Biochemist: The target is a DUF38 domain-containing protein from Caenorhabditis brenneri: MSPFLTKFEYALRSLKHQIAVQTLMIRPEHPDHVLAILPYLRPGYLEDILIDDGRVKADWKSDENVRKVEQIMQLDQWKQAEELYLQESLDMFPDEVFVQFKKYWILALSLSENQLTRIGFMFAESPIFEHCEFVVEGHDNYHLISSIGVPGPPAGIYRRVRHLMIPNTDKLLIFKVSGGEIKIDKQTRDIQ

The starting minibinder is: MSFLDELLKELEELADKPNEAFFKDPDNPFLFVYIKTDPDDKENKKQFKKYPKTFRKLMKKSK

Co-folded model of the target and the binder:
Amino acid sequence: MSPFLTKFEYALRSLKHQIAVQTLMIRPEHPDHVLAILPYLRPGYLEDILIDDGRVKADWKSDENVRKVEQIMQLDQWKQAEELYLQESLDMFPDEVFVQFKKYWILALSLSENQLTRIGFMFAESPIFEHCEFVVEGHDNYHLISSIGVPGPPAGIYRRVRHLMIPNTDKLLIFKVSGGEIKIDKQTRDIQ
Amino acid sequence: MSFLDELLKELEELADKPNEAFFKDPDNPFLFVYIKTDPDDKENKKQFKKYPKTFRKLMKKSK
Repeated sequence: MSPFLTKFEYALRSLKHQIAVQTLMIRPEHPDHVLAILPYLRPGYLEDILIDDGRVKADWKSDENVRKVEQIMQLDQWKQAEELYLQESLDMFPDEVFVQFKKYWILALSLSENQLTRIGFMFAESPIFEHCEFVVEGHDNYHLISSIGVPGPPAGIYRRVRHLMIPNTDKLLIFKVSGGEIKIDKQTRDIQ
Repeated sequence: MSFLDELLKELEELADKPNEAFFKDPDNPFLFVYIKTDPDDKENKKQFKKYPKTFRKLMKKSK
């Protein structure tokens, strides 16, 4: 772990009181970088977490690091946050992260239809999901929602719209695409 | 004052009153931590909604 983060962790542990952080943004190179900070923040205050790509590719998918990401996801500080921002860091987390927050903002260099479909089903399973925005750079992304749900009417700038009904509920997910932007909202089903 | 002493001072200030701080590794400026500690400030909540866009632009320039 970097000497900077070791000193940061020591400083946080040395405070008389855990600080009430509203917003945490970090660019972790390793899951330990998140674990050096997040557990030492006062629980219940964190609203927004932004995870950016650290540019140095630790093997986040190794058995050890998968366990550390699972540790992060079990922290009260993590689970009590409202929104997760993933900036080029989507692949750092298992699909289960998509049942943990009300809102998501995700910047991705690329996104496959299979990936989006898996994430969409996690959102459908989540009792708390409200909204997600994907920004996928440099791509026309209309094809990404071509097989999910059923077609819906166009909505302003969103030329492709899909409705995914959530079984045994009166809810649906609305997927909308305009250029490199994909929006997903959970709404109560209209009678029609 | 040592780097650790300065870091402790800044973190204590964040704990005592509404503030924000941006901490960069002096040896690796790509490694940073940003902390904001103003849960009751309505104006800060407006500024927060702008952060993902501004942050994305900063990260693109630094790449």

Structural biologist: All structures and effects on binding here are computed predictions, not measurements.

Biochemist: The first step mutates the binder with F30G and K36R. What happens?

Structural biologist: Phe30 touches target Arg27 and Arg55, and Lys36 pairs its backbone with target Gln22 and Thr23. The variant comes out ahead in the prediction and becomes the parent sequence. Gly30 makes little contact, while Arg36 keeps the pairing, hydrogen-bonds to target Thr23 and forms a salt bridge with target Asp48, as binder Lys45 now does too. These bonds may help, though neither mutation is isolated.

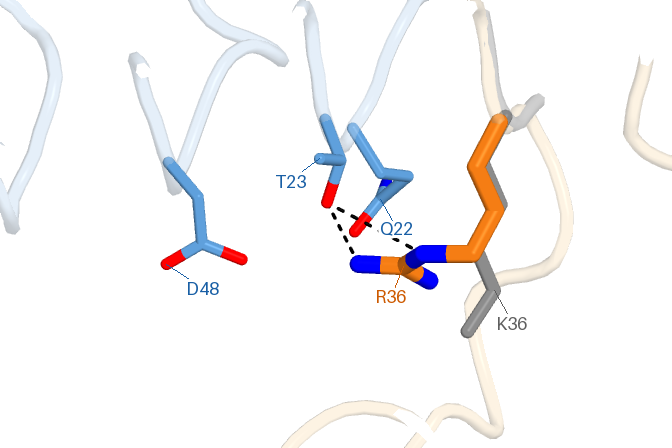
K36R beside target Gln22, Thr23 and Asp48, with the old side chain gray, the new one orange and target residues blue. Only one of the repeated predictions is pictured each time, with dashes for its possible hydrogen bonds; a bond that most other predictions lack is treated as absent in the text.

Biochemist: What about P39L with K60E?

Structural biologist: Pro39 only grazes target Gln22, as Lys60 does target Arg27. The modelled interaction gets weaker, so the parent sequence stays. Leu39 reaches target Gln22 and Tyr45, but Glu60 has no lasting partner, and binder Lys49 and Arg56 leave target Trp105 and Asp52, respectively. Those losses may outweigh the gain.

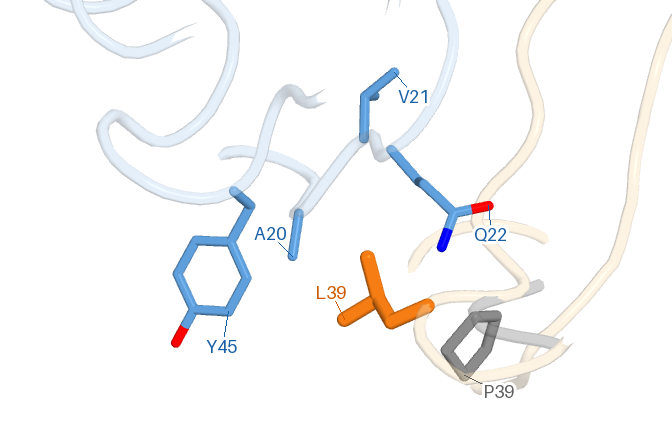
P39L near target Gln22 and Tyr45.

Biochemist: And Y34F with F55M?

Structural biologist: Binder Tyr34 and Phe55 both rest on target Met25, with the tyrosine also against target Thr23. This pair is expected to give a weaker binder and is dropped. The replacements keep those contacts, but salt bridges to target Asp48 and Glu83 disappear, suggesting an indirect cost.

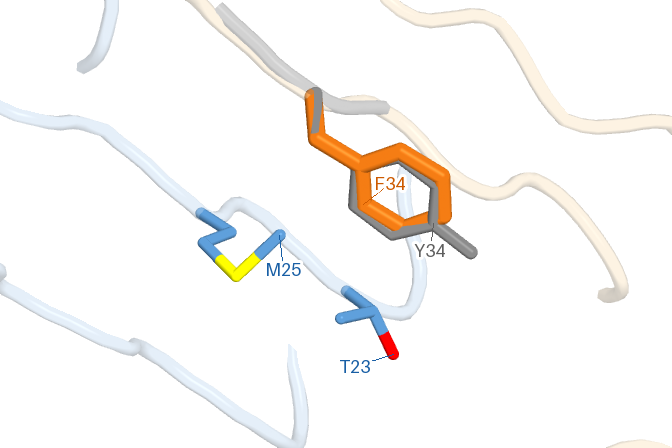
Y34F beside target Thr23 and Met25.

Biochemist: How do L11R and F23V fare?

Structural biologist: Leu11, in the binder's first helix, sits against target Ala11, Leu12, Leu15 and Ile19, and binder Phe23 meets target Phe4 and Phe8. The variant falls far behind in the prediction, with no reliable placement on the target. Putting a charge into this hydrophobic patch while removing a ring probably disrupts it.

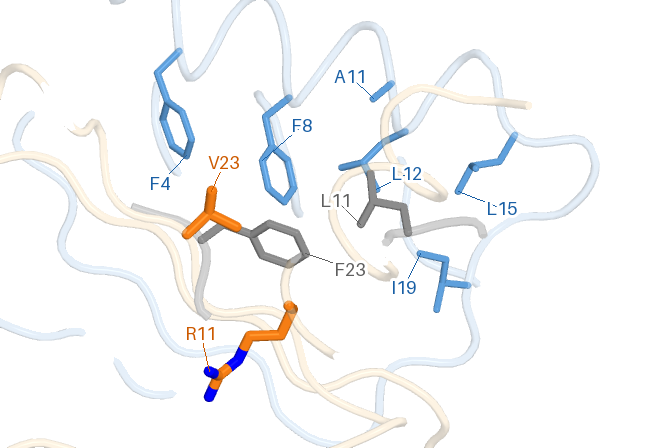
L11R and F23V laid onto the parent's pose, near target Phe4, Phe8, Leu12 and Leu15.

Biochemist: What do V33F and R36L do?

Structural biologist: Val33, on the binder's second strand, contacts target Phe8, Ile26 and Ile37, while Arg36 bonds to target Thr23 and Asp48. The combination is predicted to be damaging. Phe33 adds target Phe4, but Leu36 cannot make arginine's side-chain bonds, and binder Ile35 leaves target Phe8. Crowding or the lost polar bonds could be responsible.

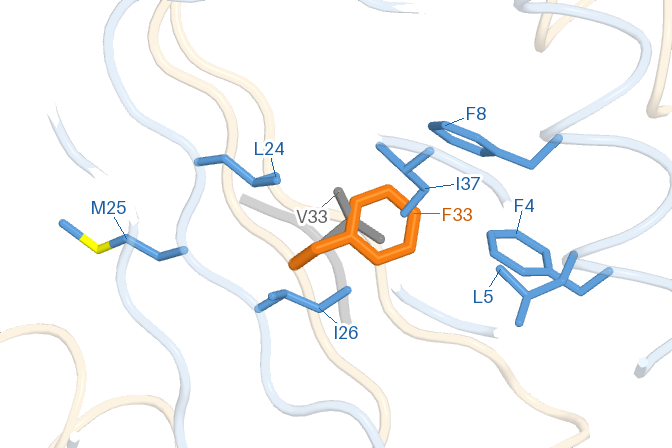
V33F among target Phe4, Phe8, Ile26 and Ile37.

Biochemist: Next is F3L with F32Y.

Structural biologist: Phe3 lies against target Phe4 and Lys7, and Phe32 against target Met25 and Arg27. The modelled interaction gets stronger, and both mutations enter the parent sequence. Leu3 keeps the same partners. Tyr32 adds contact with target Ile26, backbone pairing with target Arg27 and a hydrogen bond to target Asp52. Its hydroxyl plausibly suits that acidic neighbour, although Leu3 may also contribute.

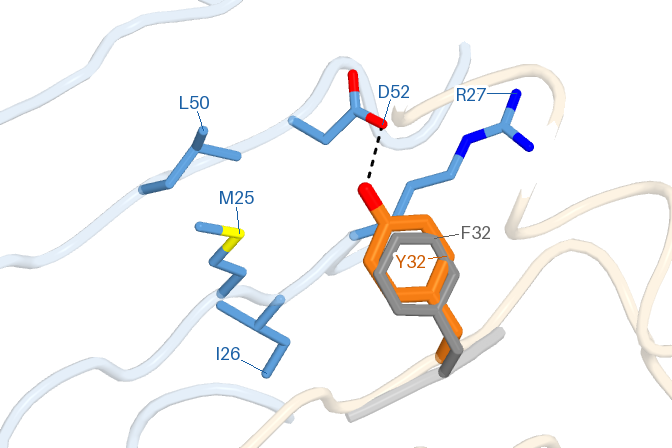
F32Y beside target Met25, Arg27 and Asp52.

Biochemist: What follows from Y34H and T37Q?

Structural biologist: Tyr34 covers target Thr23 and Met25, and Thr37, just past the strand, touches target Val21. This is expected to be a much weaker binder, and its position is uncertain. A smaller, more polar ring and a longer loop side chain may fit poorly, but there are no dependable contacts to confirm that.

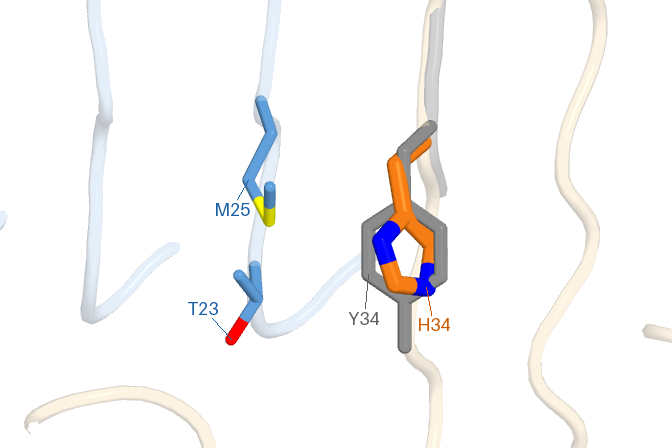
Y34H with target Thr23 and Met25.

Biochemist: And Y32W with P52R?

Structural biologist: Tyr32 hydrogen-bonds to target Asp52, and the binder's loop residue Pro52 leans on target Trp105. The pair comes out behind in the prediction. Trp32 keeps the packing without that bond, Arg52 finds no steady partner, and the binder shifts, taking its Leu3 off the target. Either lost contact might have helped position it.

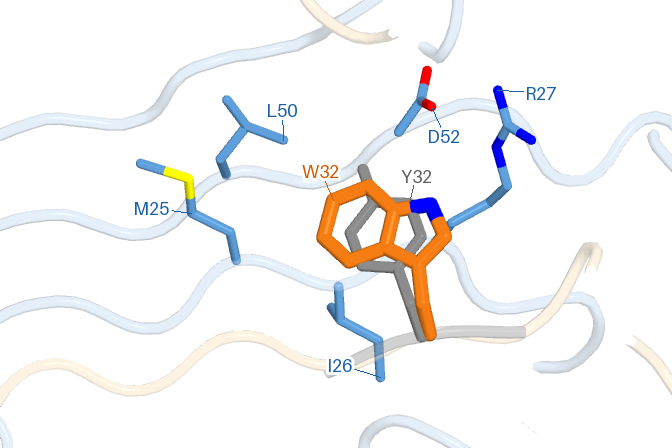
Y32W beside target Met25, Arg27 and Asp52.

Biochemist: How about I35N and K49L?

Structural biologist: Ile35 contacts target Phe8 and Val21. Lys49 bridges to target Glu83 and lies along target Tyr85 and Trp105. Together the mutations are predicted to be very damaging, and no trustworthy complex emerges. I suspect a double mismatch, with a polar amide in a greasy site and no charge left for the glutamate.

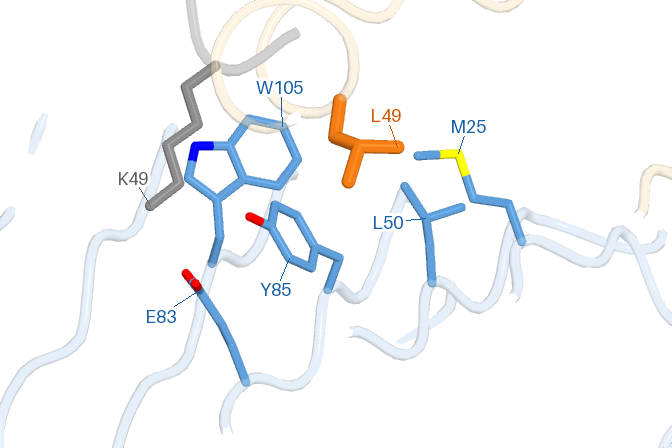
K49L laid onto the parent's pose, near target Glu83, Tyr85 and Trp105.

Biochemist: What happens with A15W and F55M?

Structural biologist: Ala15 just brushes target Ile19, and Phe55 rests on target Met25. The modelled interaction gets much weaker. Trp15 reaches target His17, but Met55 hardly meets target Met25, and binder Phe48 loses target Leu50 and Tyr85. Added bulk at one site and a missing ring at the other may unsettle the packing.

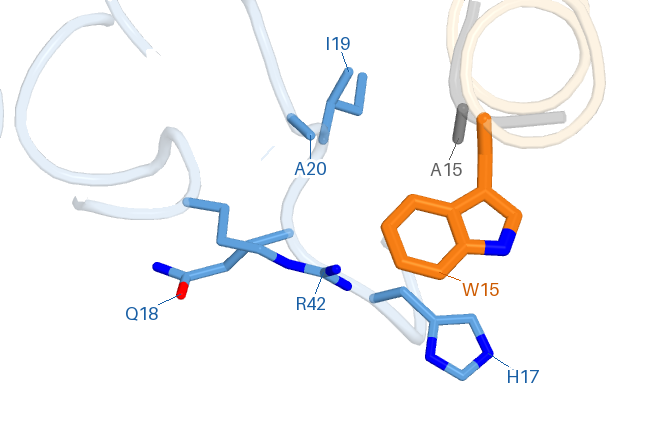
A15W near target His17 and Ile19.

Biochemist: And L31N with Y34D?

Structural biologist: Leu31 touches target Phe4 and Leu5, and Tyr34 spans target Thr23 and Met25. A weaker binder is expected. Asn31 hydrogen-bonds to target Glu29 instead, while Asp34 keeps its backbone pairing but loses target Thr23. The new bond apparently does not repay the lost hydrophobic contact.

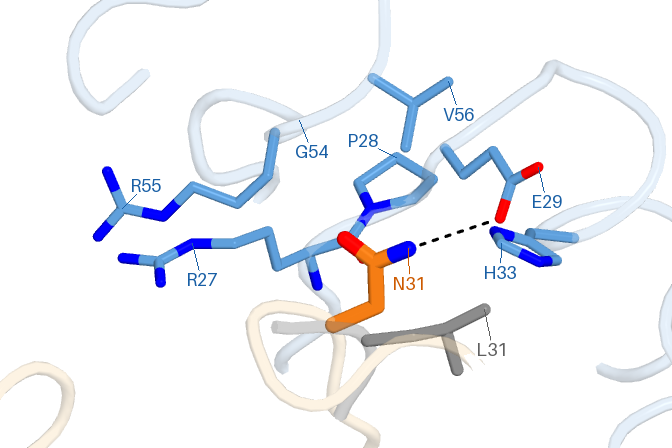
L31N near target Arg27 and Glu29.

Biochemist: What about Y34F with I35L?

Structural biologist: Tyr34 sits on target Thr23 and Met25, and Ile35 on target Phe8 and Val21. The pair is predicted to be tolerated, with about the same result, so the parent sequence stays. Phe34 loses target Thr23, but the other contacts persist, probably because both replacements are chemically conservative.

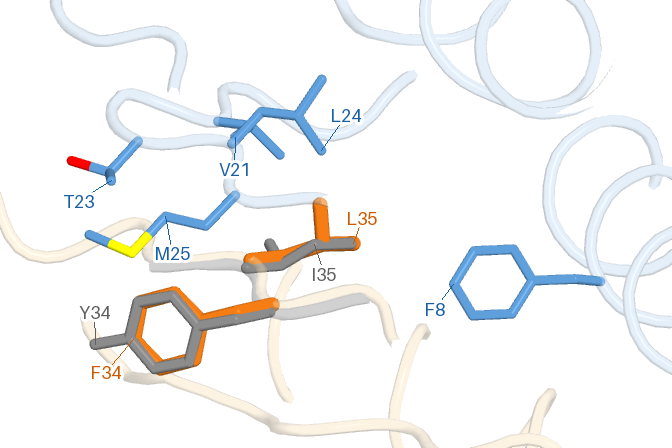
I35L and Y34F with target Phe8, Val21, Thr23 and Met25.

Biochemist: And I35L with P52A?

Structural biologist: Ile35 again starts on target Phe8 and Val21, and Pro52 on target Trp105. This variant comes out behind in the prediction. Leu35 keeps only target Val21, Ala52 makes no stable contact, and binder Lys49 loses its salt bridge. Since I35L is tolerated in the previous step, losing the rigid proline is the likelier cause, though it is not isolated.

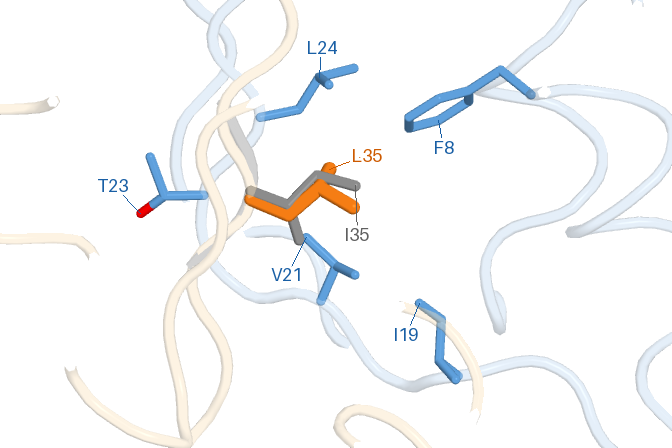
I35L near target Phe8 and Val21.

Biochemist: What do L31A and F48E do?

Structural biologist: Leu31 meets target Phe4 and Leu5, while Phe48, in the binder's second helix, nestles among target Leu50, Tyr85, Gln87 and Trp105. The modelled interaction gets weaker. The binder shifts, Ala31 only skims target Arg27 and Glu29, and Glu48 disengages. Salt bridges to target Asp48 and Glu83 also go, so an acid may be unwelcome on this aromatic and acidic surface.

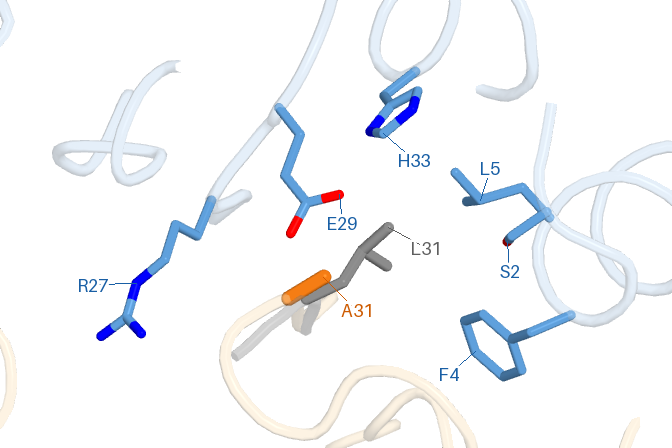
L31A with target Phe4, Leu5, Arg27 and Glu29.

Biochemist: How do A15E and R36N fare?

Structural biologist: Ala15 grazes target Ile19. Arg36 pairs its backbone with target Gln22 and Thr23 and leans on the latter, but no longer bridges to target Asp48. The mutations are predicted to be advantageous and join the parent sequence. Glu15 makes only glancing contact and Asn36 keeps just the pairing, which explains little. The gain may lie elsewhere, as binder Lys53 now reaches target Glu88 and Leu107.

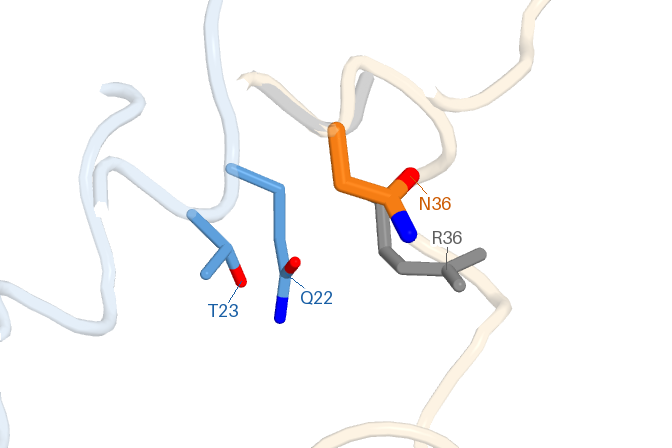
R36N beside target Gln22 and Thr23.

Biochemist: What about Y34F with N36R?

Structural biologist: Tyr34 lies over target Thr23 and Met25, and Asn36 pairs with target Gln22 and Thr23. This variant lands far behind in the prediction. Those contacts survive and Arg36 adds a hydrogen bond to target Thr23, yet binder Lys45 loses target Asp48, and binder Phe48 loses target Gln87 and Trp105. Both replacements appear earlier without a net penalty, so the cost probably depends on context.

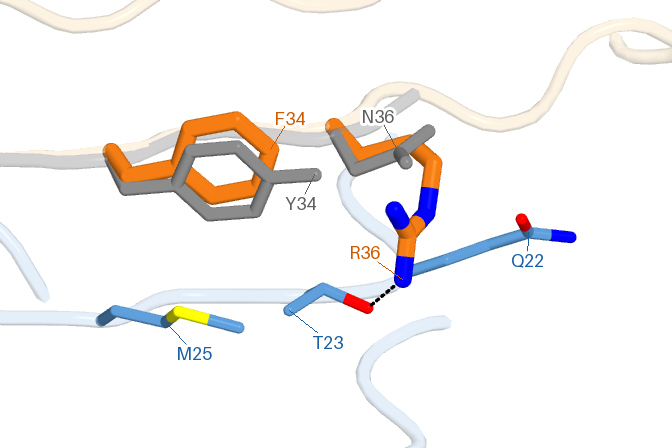
N36R and Y34F beside target Gln22, Thr23 and Met25.

Biochemist: And K24R with T37F?

Structural biologist: Lys24 scarcely reaches target Phe4, and Thr37 fits against target Ile19 and Val21. A far weaker binder is expected, with no dependable bound arrangement. The ring may be too large for the threonine's site, although Arg24 cannot be excluded.

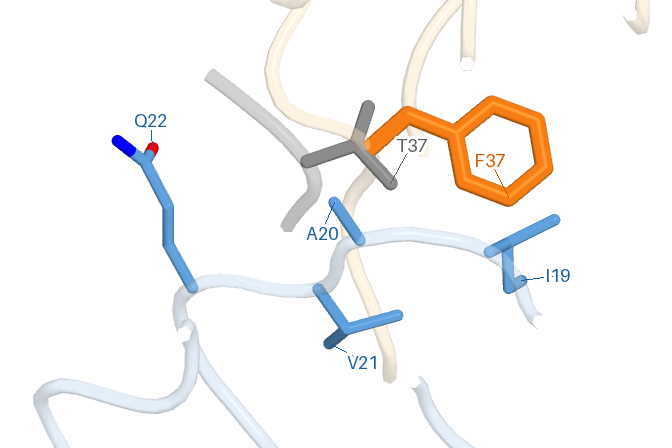
T37F near target Ile19 and Val21.

Biochemist: Which design is best overall?

Structural biologist: The one carrying F3L, A15E, F30G, F32Y and K36N, which comes out far ahead of the start in the prediction, with a confidently modelled interface: MSLLDELLKELEELEDKPNEAFFKDPDNPGLYVYINTDPDDKENKKQFKKYPKTFRKLMKKSK

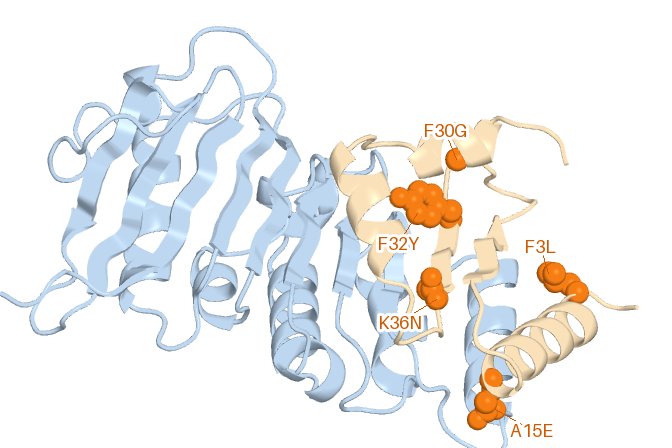
The final complex, with the target pale blue, the binder pale orange and side chains that differ from the start as orange spheres.

Biochemist: So what does this target want from a binder?

Structural biologist: The predictions favor a binder strand, residues 32 to 36, whose backbone pairs with the target between Gln22 and Arg27. It does best with tyrosine at 32 to reach target Asp52, tyrosine at 34 over target Met25, and aliphatic side chains at 33 and 35 facing target Phe8. Asparagine suffices at 36. Binder leucines 3, 4, 7, 8 and 11, with Phe23, cover the largely hydrophobic target helix around Phe8.

Elsewhere, the predictions favor binder Phe48 and Pro52 against target Trp105, Phe55 on target Met25, and lysines at 45, 49 and 53 facing target Asp48, Glu83 and Glu88. They disfavor variants with charged or more polar replacements at binder positions 11, 31, 34, 35 and 48, bulky rings at 15, 33 and 37, or the loss of Pro52 or Phe55. Because every step pairs mutations, each preference at a single position remains an inference.